Side-chain changes in a minibinder against 6-pyruvoyl tetrahydrobiopterin synthase

The target was 6-pyruvoyl tetrahydrobiopterin synthase from Astigmata.

Target sequence: MSTIKPLIYLTRIEKFSSAHRLFNQHYNDERKNVDTFGKCTNIHGHNYTLEVTIKGPVNERTGMVMNIVDLKKIIEDNVLNLLDHKYIDKDVEYFFDNGQSPVISTSENICIFIWQQIVKHLPNTVKLHCIKLHETDKNKVKYYGESV

Starting binder: GGGSAVARARAILDKGPDPEEDFRAFRELLRELAASGSPEAAELLEALLRLLDNPVVRQIMIKQIARGPDVSPAMKERLKEILSEVEAEIEASQ

Here is the predicted structure of the unmutated complex.
């Protein structure tokens, strides 16, 4: 007879502050950036809230899905240290590399970057379920690692 | 250098330049002023910070320069006072 193991979703919440602007370096006309992004073409900042959700079975020996201290350290080392109190478009290599800004620092792209940073450091015993990034109380994005 | 930093700071204040165009250079100038230890450098640092209109950007800059090398205890305390005012401004705008 098979044993049913409950699937547990564990969320760690962190906060960070970053400055950025929205700018497409490939627009030939400066007006196109202003038409597309409005005031967001100027440097501005947000106090972000980050929710990292993992899922997995409870380990019978530890009683944990994952040690939350280890999850905290993964997030600190690979996300917060790179983004917190940074100017994303100049201080973060994913968004600024060799004088180029190939990725626009929208909340969507920041969320995807955070997924990529976390997923490669998790132990094989758990799965990354969701990255939810709150830009403001009203503006939120979620990423489940899915593609269309 | 410190004299060079003071001259650069005065030029920016006189012209009203856009600190966003060279954010890294602006950050390094503020760090040089914070490390100087002179009252003139402190006054210039505070004046340059006021050029950053966005309070979250200003908060970020203050924290970055306070972590810089050779920042005196007196300068750290002054930066904490300014940071408290900025954080109150952020709170009031929410």
């Amino acid at each position: 007879m098979s044993t049913i193991k409950p699937l547990i979703y564990l969320t760690r919440i962190e906060k960070f502050s970053s400055a950025h602007r929205l700018f497409n370096q490939h627009y030939n006309d400066e007006r196109k950036n202003v038409d597309t992004f409005g005031k967001c073409t100027n440097i501005h900042g947000h106090n972000y809230t980050l929710e990292v959700t993992i899922k997995g079975p409870v380990n019978e020996r530890t009683g944990m899905v994952m040690n939350i201290v280890d999850l905290k350290k993964i997030i600190e080392d690979n996300v917060l240290n790179l983004l917190d109190h940074k100017y994303i478009d100049k201080d973060v290599e994913y968004f600024f590399d060799n004088g180029q800004s190939p990725v626009i620092s929208t909340s969507e792209n920041i969320c995807i970057f955070i997924w990529q940073q976390i997923v490669k450091h998790l132990p094989n015993t758990v799965k990354l379920h969701c990255i939810k990034l709150h830009e403001t109380d009203k503006n939120k994005v979620k990423y489940y690692g899915e593609s269309v | 250098g410190g004299g060079s930093a003071v001259a650069r700071a005065r030029a920016i204040l006189d012209k009203g330049p856009d600190p966003e165009e060279d954010f890294r250079a602006f950050r390094e100038l503020l760090r040089e002023l914070a490390a100087s230890g002179s009252p003139e450098a402190a006054e210039l640092l505070e004046a340059l910070l006021r050029l950053l209109d966005n309070p979250v950007v200003r908060q970020i800059m203050i924290k970055q320069i306070a972590r810089g090398p050779d920042v005196s205890p007196a300068m750290k305390e002054r930066l904490k006072e300014i940071l408290s005012e900025v954080e109150a401004e952020i709170e009031a705008s929410q």

All structures and outcomes below were computed, so read them as predictions that nobody has checked by experiment.

Round 1 tried E20K+R27K, for which we'd expect weaker binding than the starting design's. Originally, the binder's loop residue E20 rested on target I43, and R27 in helix 2 formed a salt bridge with target D91. The variant could not be placed reliably. Lysine keeps arginine's charge but lacks its broad hydrogen-bonding head, which may have mattered, as may the charge reversal at position 20.

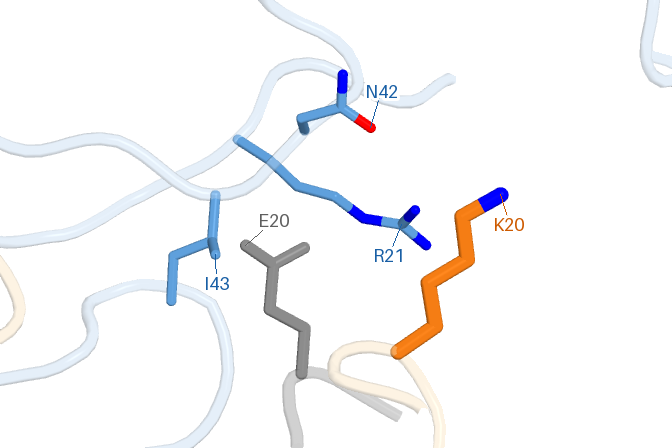
E20K laid onto the earlier pose near target R21, N42 and I43, with the old side chain gray, the new one orange and target residues blue. Throughout, dashed lines are the polar contacts of just the one model drawn; some don't hold up in repeat predictions, and the text doesn't count them.

The short version for round 2, A42K+K63Y: likely better binding, making it the current lead. Binder position 42, in helix 3, had no consistent target contact before or after. In helix 4, Y63 gave up the lysine's hydrogen bond to target H85 but still lay against that residue. An aromatic ring may suit the histidine better than a flexible cation, though neither change was tested alone.

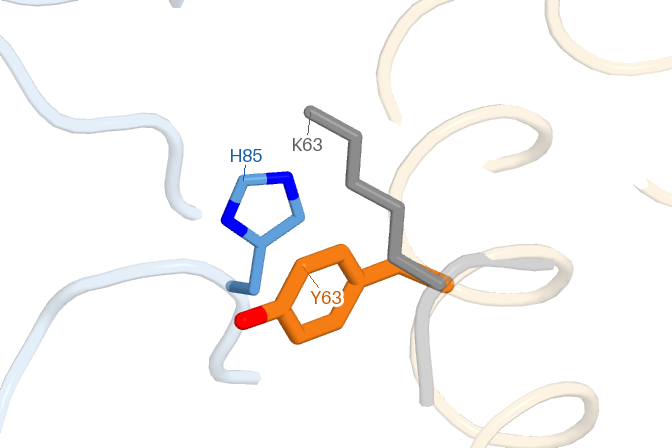
K63Y beside target H85.

The thing to know about F23L+V56I, in round 3, is that it strengthened the predicted interaction. L23 in helix 2 kept the phenylalanine's contacts with target I43 and Y87. In helix 4, the lead's V56 touched only target G45, whereas the larger isoleucine also reached H46. Binder V57 and I60 gained packing against target Y87, and V57 added a backbone hydrogen bond to it, suggesting a better-seated helix. Both changes were carried forward.

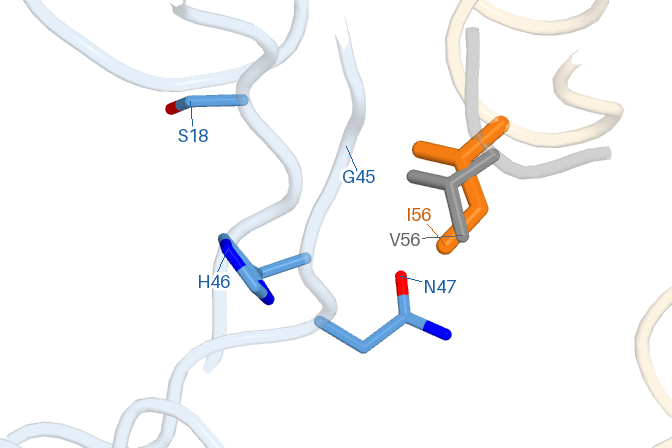
V56I among target S18, G45, H46 and N47.

Owing to V57Y+I90L in round 4, the modelled complex weakened sharply, and the pair was dropped. V57 in helix 4 had nestled among target I43, H44 and Y87, while I90 in helix 5 only grazed target N47. No dependable pose emerged for the variant, but a tyrosine may simply have been too big for the valine's space.

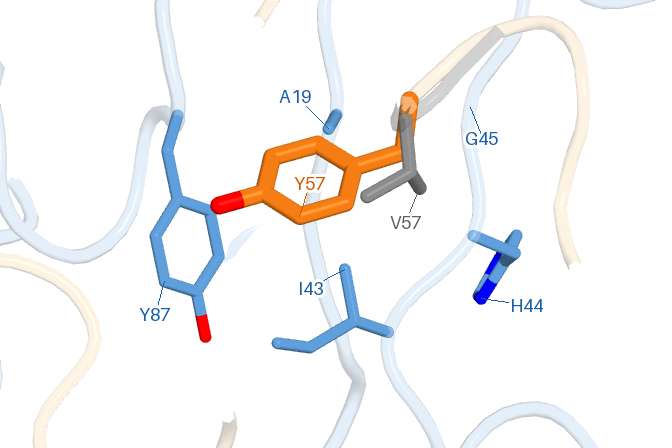
V57Y with target A19, I43, H44, G45 and Y87.

For round 5's N54S+M61Y, we'd expect far weaker binding than the current lead's. The binder's loop residue N54 had leaned on target H44, and the shorter serine only brushed H44 and G45. M61 in helix 4 had both packing and a backbone hydrogen bond with target Y87, which the new tyrosine hardly reached. Binder V57 and I60 lost their hold on Y87 too, so the disturbance apparently spread along the helix.

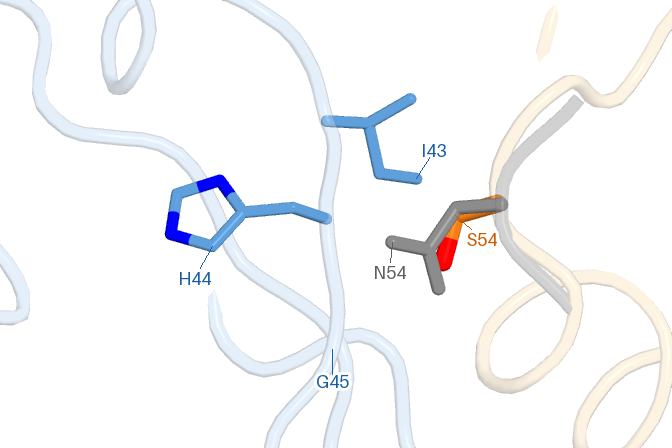
N54S near target I43, H44 and G45.

Round 6, Q64E+I90H, in short: likely much worse binding. Q64 in helix 4 had hydrogen-bonded to the target's H85 backbone and D91 while resting on Y87. Glutamate merely skimmed target H85 and K86, plausibly because it cannot donate hydrogen bonds as an amide does and repels aspartate. Binder position 90 stayed marginal at target N47. Binder R24 also lost target F96, and V57 lost target Y87.

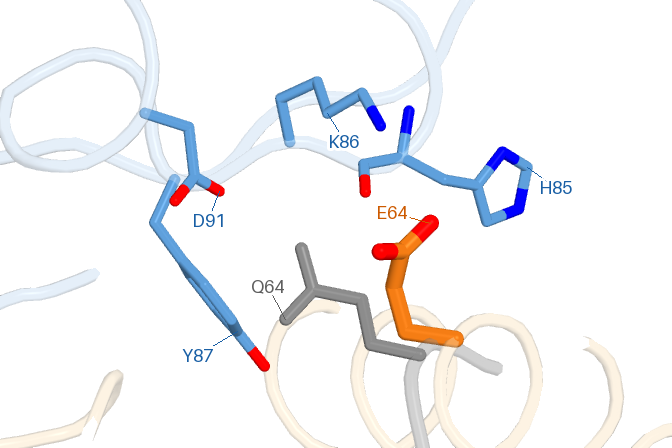
Q64E with target H85, K86, Y87 and D91.

Round 7 brought E20D+I60K, which greatly weakened the predicted interaction. I60 in helix 4 had sat at the heart of the site, against target S18, A19, H85, K86 and Y87. Burying a lysine's charge there would probably be costly. However, the variant had no trustworthy pose, and shortening binder E20 beside target I43 could have contributed.

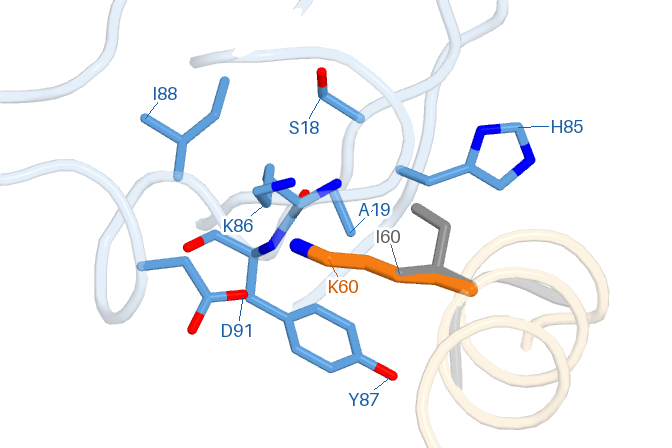
I60K laid onto the earlier pose among target S18, A19, H85, K86 and Y87.

With V57A alone in round 8, the modelled complex strengthened, and this became the current lead. Alanine shed the valine's packing against target I43, H44 and Y87 but kept the backbone hydrogen bond to Y87. Binder E20 and N54 gained hydrogen bonds to the backbones of target I43 and G45, respectively, and I60 reached target S17, although M61 lost its backbone bond to target Y87. The smaller side chain seemingly let its neighbors settle closer, which fits the setback with tyrosine here.

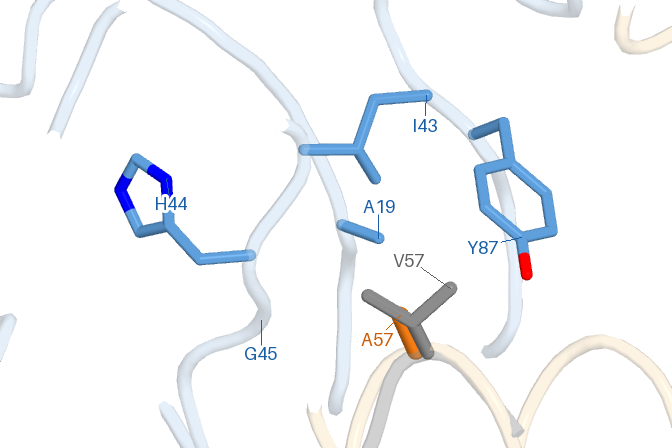
V57A with target A19, I43, H44, G45 and Y87.

For R27A+Y63F in round 9, we'd expect binding to fall well below the current lead's. Alanine removed the salt bridge to target D91 and left only a glancing contact with target K90. Binder F63 lay against target H85 just as the tyrosine had, so the missing charge pair looked like the more probable cause.

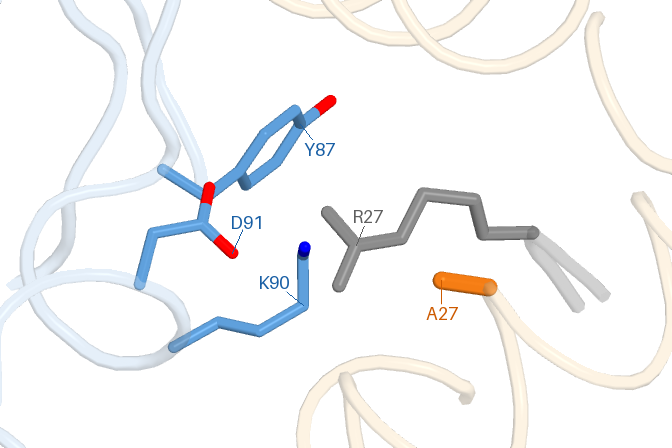
R27A near target Y87, K90 and D91.

The short version for round 10, I56A+Q59N: likely a large loss of binding. Binder A56 still met target G45 but no longer H46, and I60 lost target S17. Position 59, also in helix 4, went from no consistent contact to a faint one with target H85. Trimming had helped at position 57, but next door it seemed to remove useful packing.

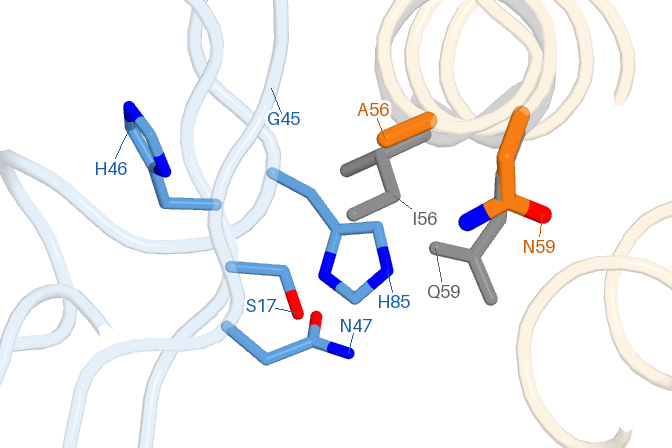
I56A+Q59N with target S17, G45, H46, N47 and H85.

Round 11 repeated Q64E+I90H, now on the lead carrying A57, and it again severely weakened the predicted interaction. This time the binder found no reliable placement. With binder I90 at the fringe near target N47, the likelier explanation remained the loss of Q64's hydrogen bonds to target H85 and D91.

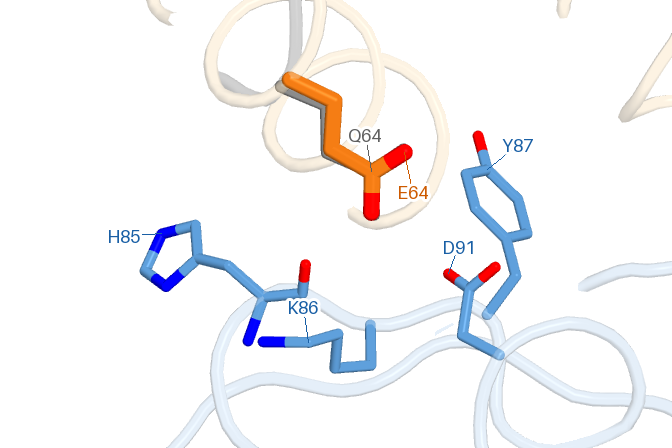
Q64E laid onto the earlier pose beside target H85, K86, Y87 and D91.

Owing to R27E+R58W in round 12, the computed complex became far weaker. R27E put a negative charge where the binder had paired with target D91, and R58W added bulk at a helix 4 position that had only grazed target Y87. Repulsion is a reasonable guess, but the pose was too uncertain to confirm it.

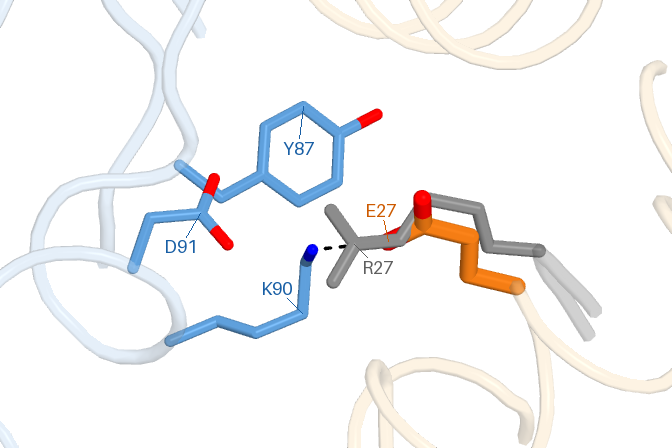
R27E near target Y87, K90 and D91.

For round 13's R24W+I56Q, we'd expect much weaker binding than the current lead's. R24 in helix 2 had hydrogen-bonded to the target's K90 backbone and lain against F96, whereas tryptophan only rested on K90. Binder Q56 kept target G45 but lost H46, perhaps because a polar, flexible chain packs less well than isoleucine. Either loss could have driven the result.

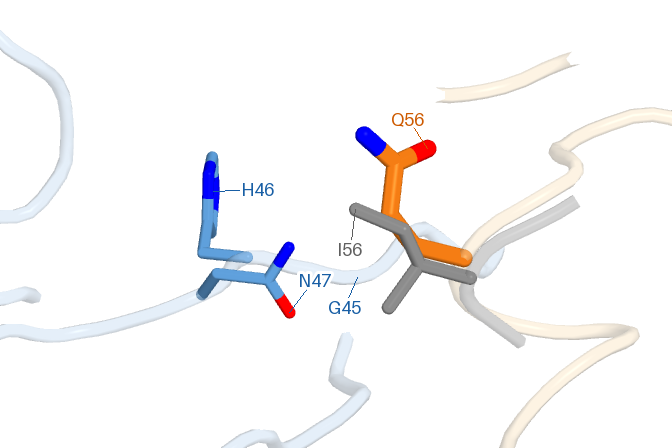
I56Q beside target G45, H46 and N47.

Round 14, E20S+Y63F, in short: likely no real change in binding, so the lead stayed. Serine traded the hydrogen bond to the target's I43 backbone for one to R21, and packed against both residues. Binder F63 still met target H85. Unless the two changes offset each other, the tyrosine hydroxyl was dispensable, which points further toward R27A as the problem in round 9.

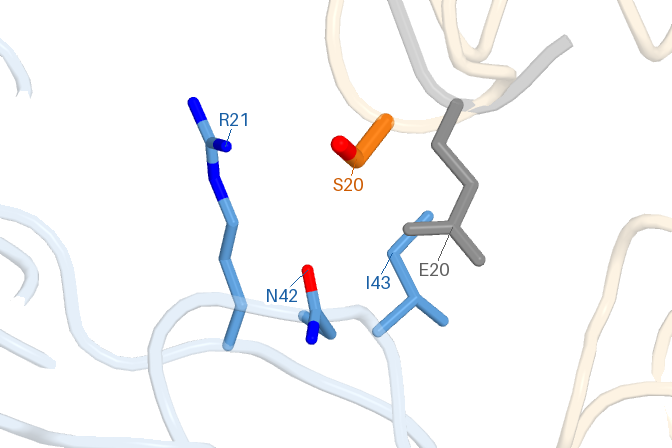
E20S with target R21, N42 and I43.

The thing to know about E20Q+Q59N, in round 15, is that it strengthened the predicted interaction, and both changes joined the current lead. Binder Q20 kept the packing and hydrogen bond with target I43 and added a hydrogen bond to target N42, which suits an amide able to both donate and accept. Binder N59 only brushed target H85. That makes Q20 the more plausible contributor, though it was not isolated.

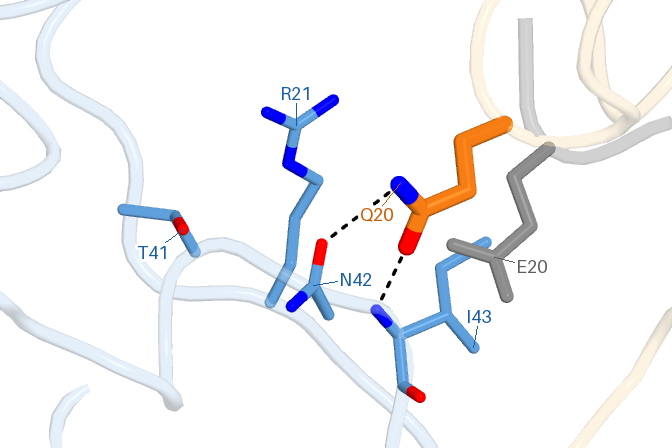
E20Q with target R21, T41, N42 and I43.

With R24Y+I56S in round 16, the modelled complex weakened considerably, and neither change was kept. Binder Y24 made no lasting contact where arginine had engaged target K90 and F96. Binder S56 touched target G45 but missed H46, as alanine and glutamine had.

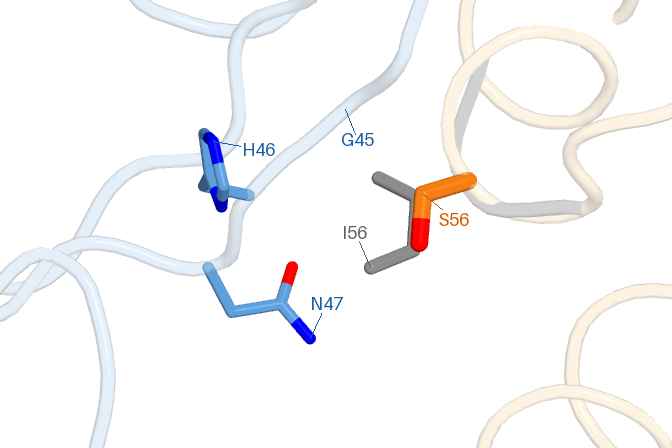
I56S beside target G45, H46 and N47.

The best design overall came from round 15 and carried E20Q+F23L+A42K+V56I+V57A+Q59N+K63Y. It was predicted to bind far better than the start, with a confidently modelled interface.

Final binder: GGGSAVARARAILDKGPDPQEDLRAFRELLRELAASGSPEAKELLEALLRLLDNPIARNIMIYQIARGPDVSPAMKERLKEILSEVEAEIEASQ

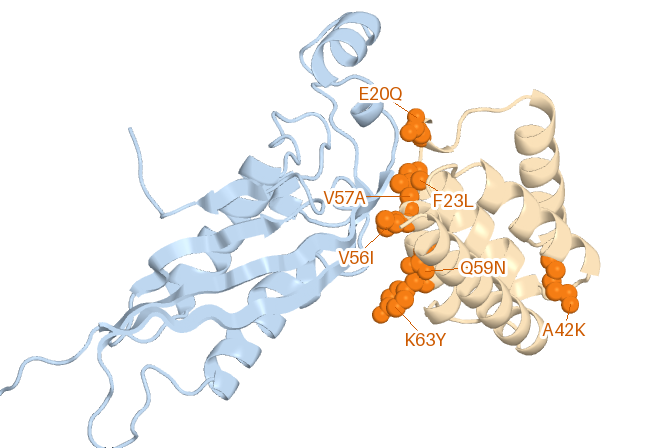
The whole final complex, with the target pale blue, the binder pale orange and side chains that differ from the start as orange spheres.

For this target, the predictions favor a closely seated helix 4. That means hydrophobic I60 against target S17 to A19 and H85 to Y87, isoleucine at 56 to cover target G45 and H46, and a small alanine at 57. It also means M61 on target Y87, an aromatic ring at 63 against target H85, and the Q64 amide bonding to target H85 and D91. From helix 2, they favor L23 against target I43 and Y87, R24 at target K90 and F96, and R27 paired with target D91. In the binder's loops, the amides Q20 and N54 suit the target's N42 to G45 stretch.

The predictions argue against acidic residues at binder positions 27 and 64, a charge at 60, large aromatics at 24, 57 and 61, a shorter side chain at 54, and small or polar ones at 56. Each of those warnings came from paired changes, so the blame on any single position is an inference.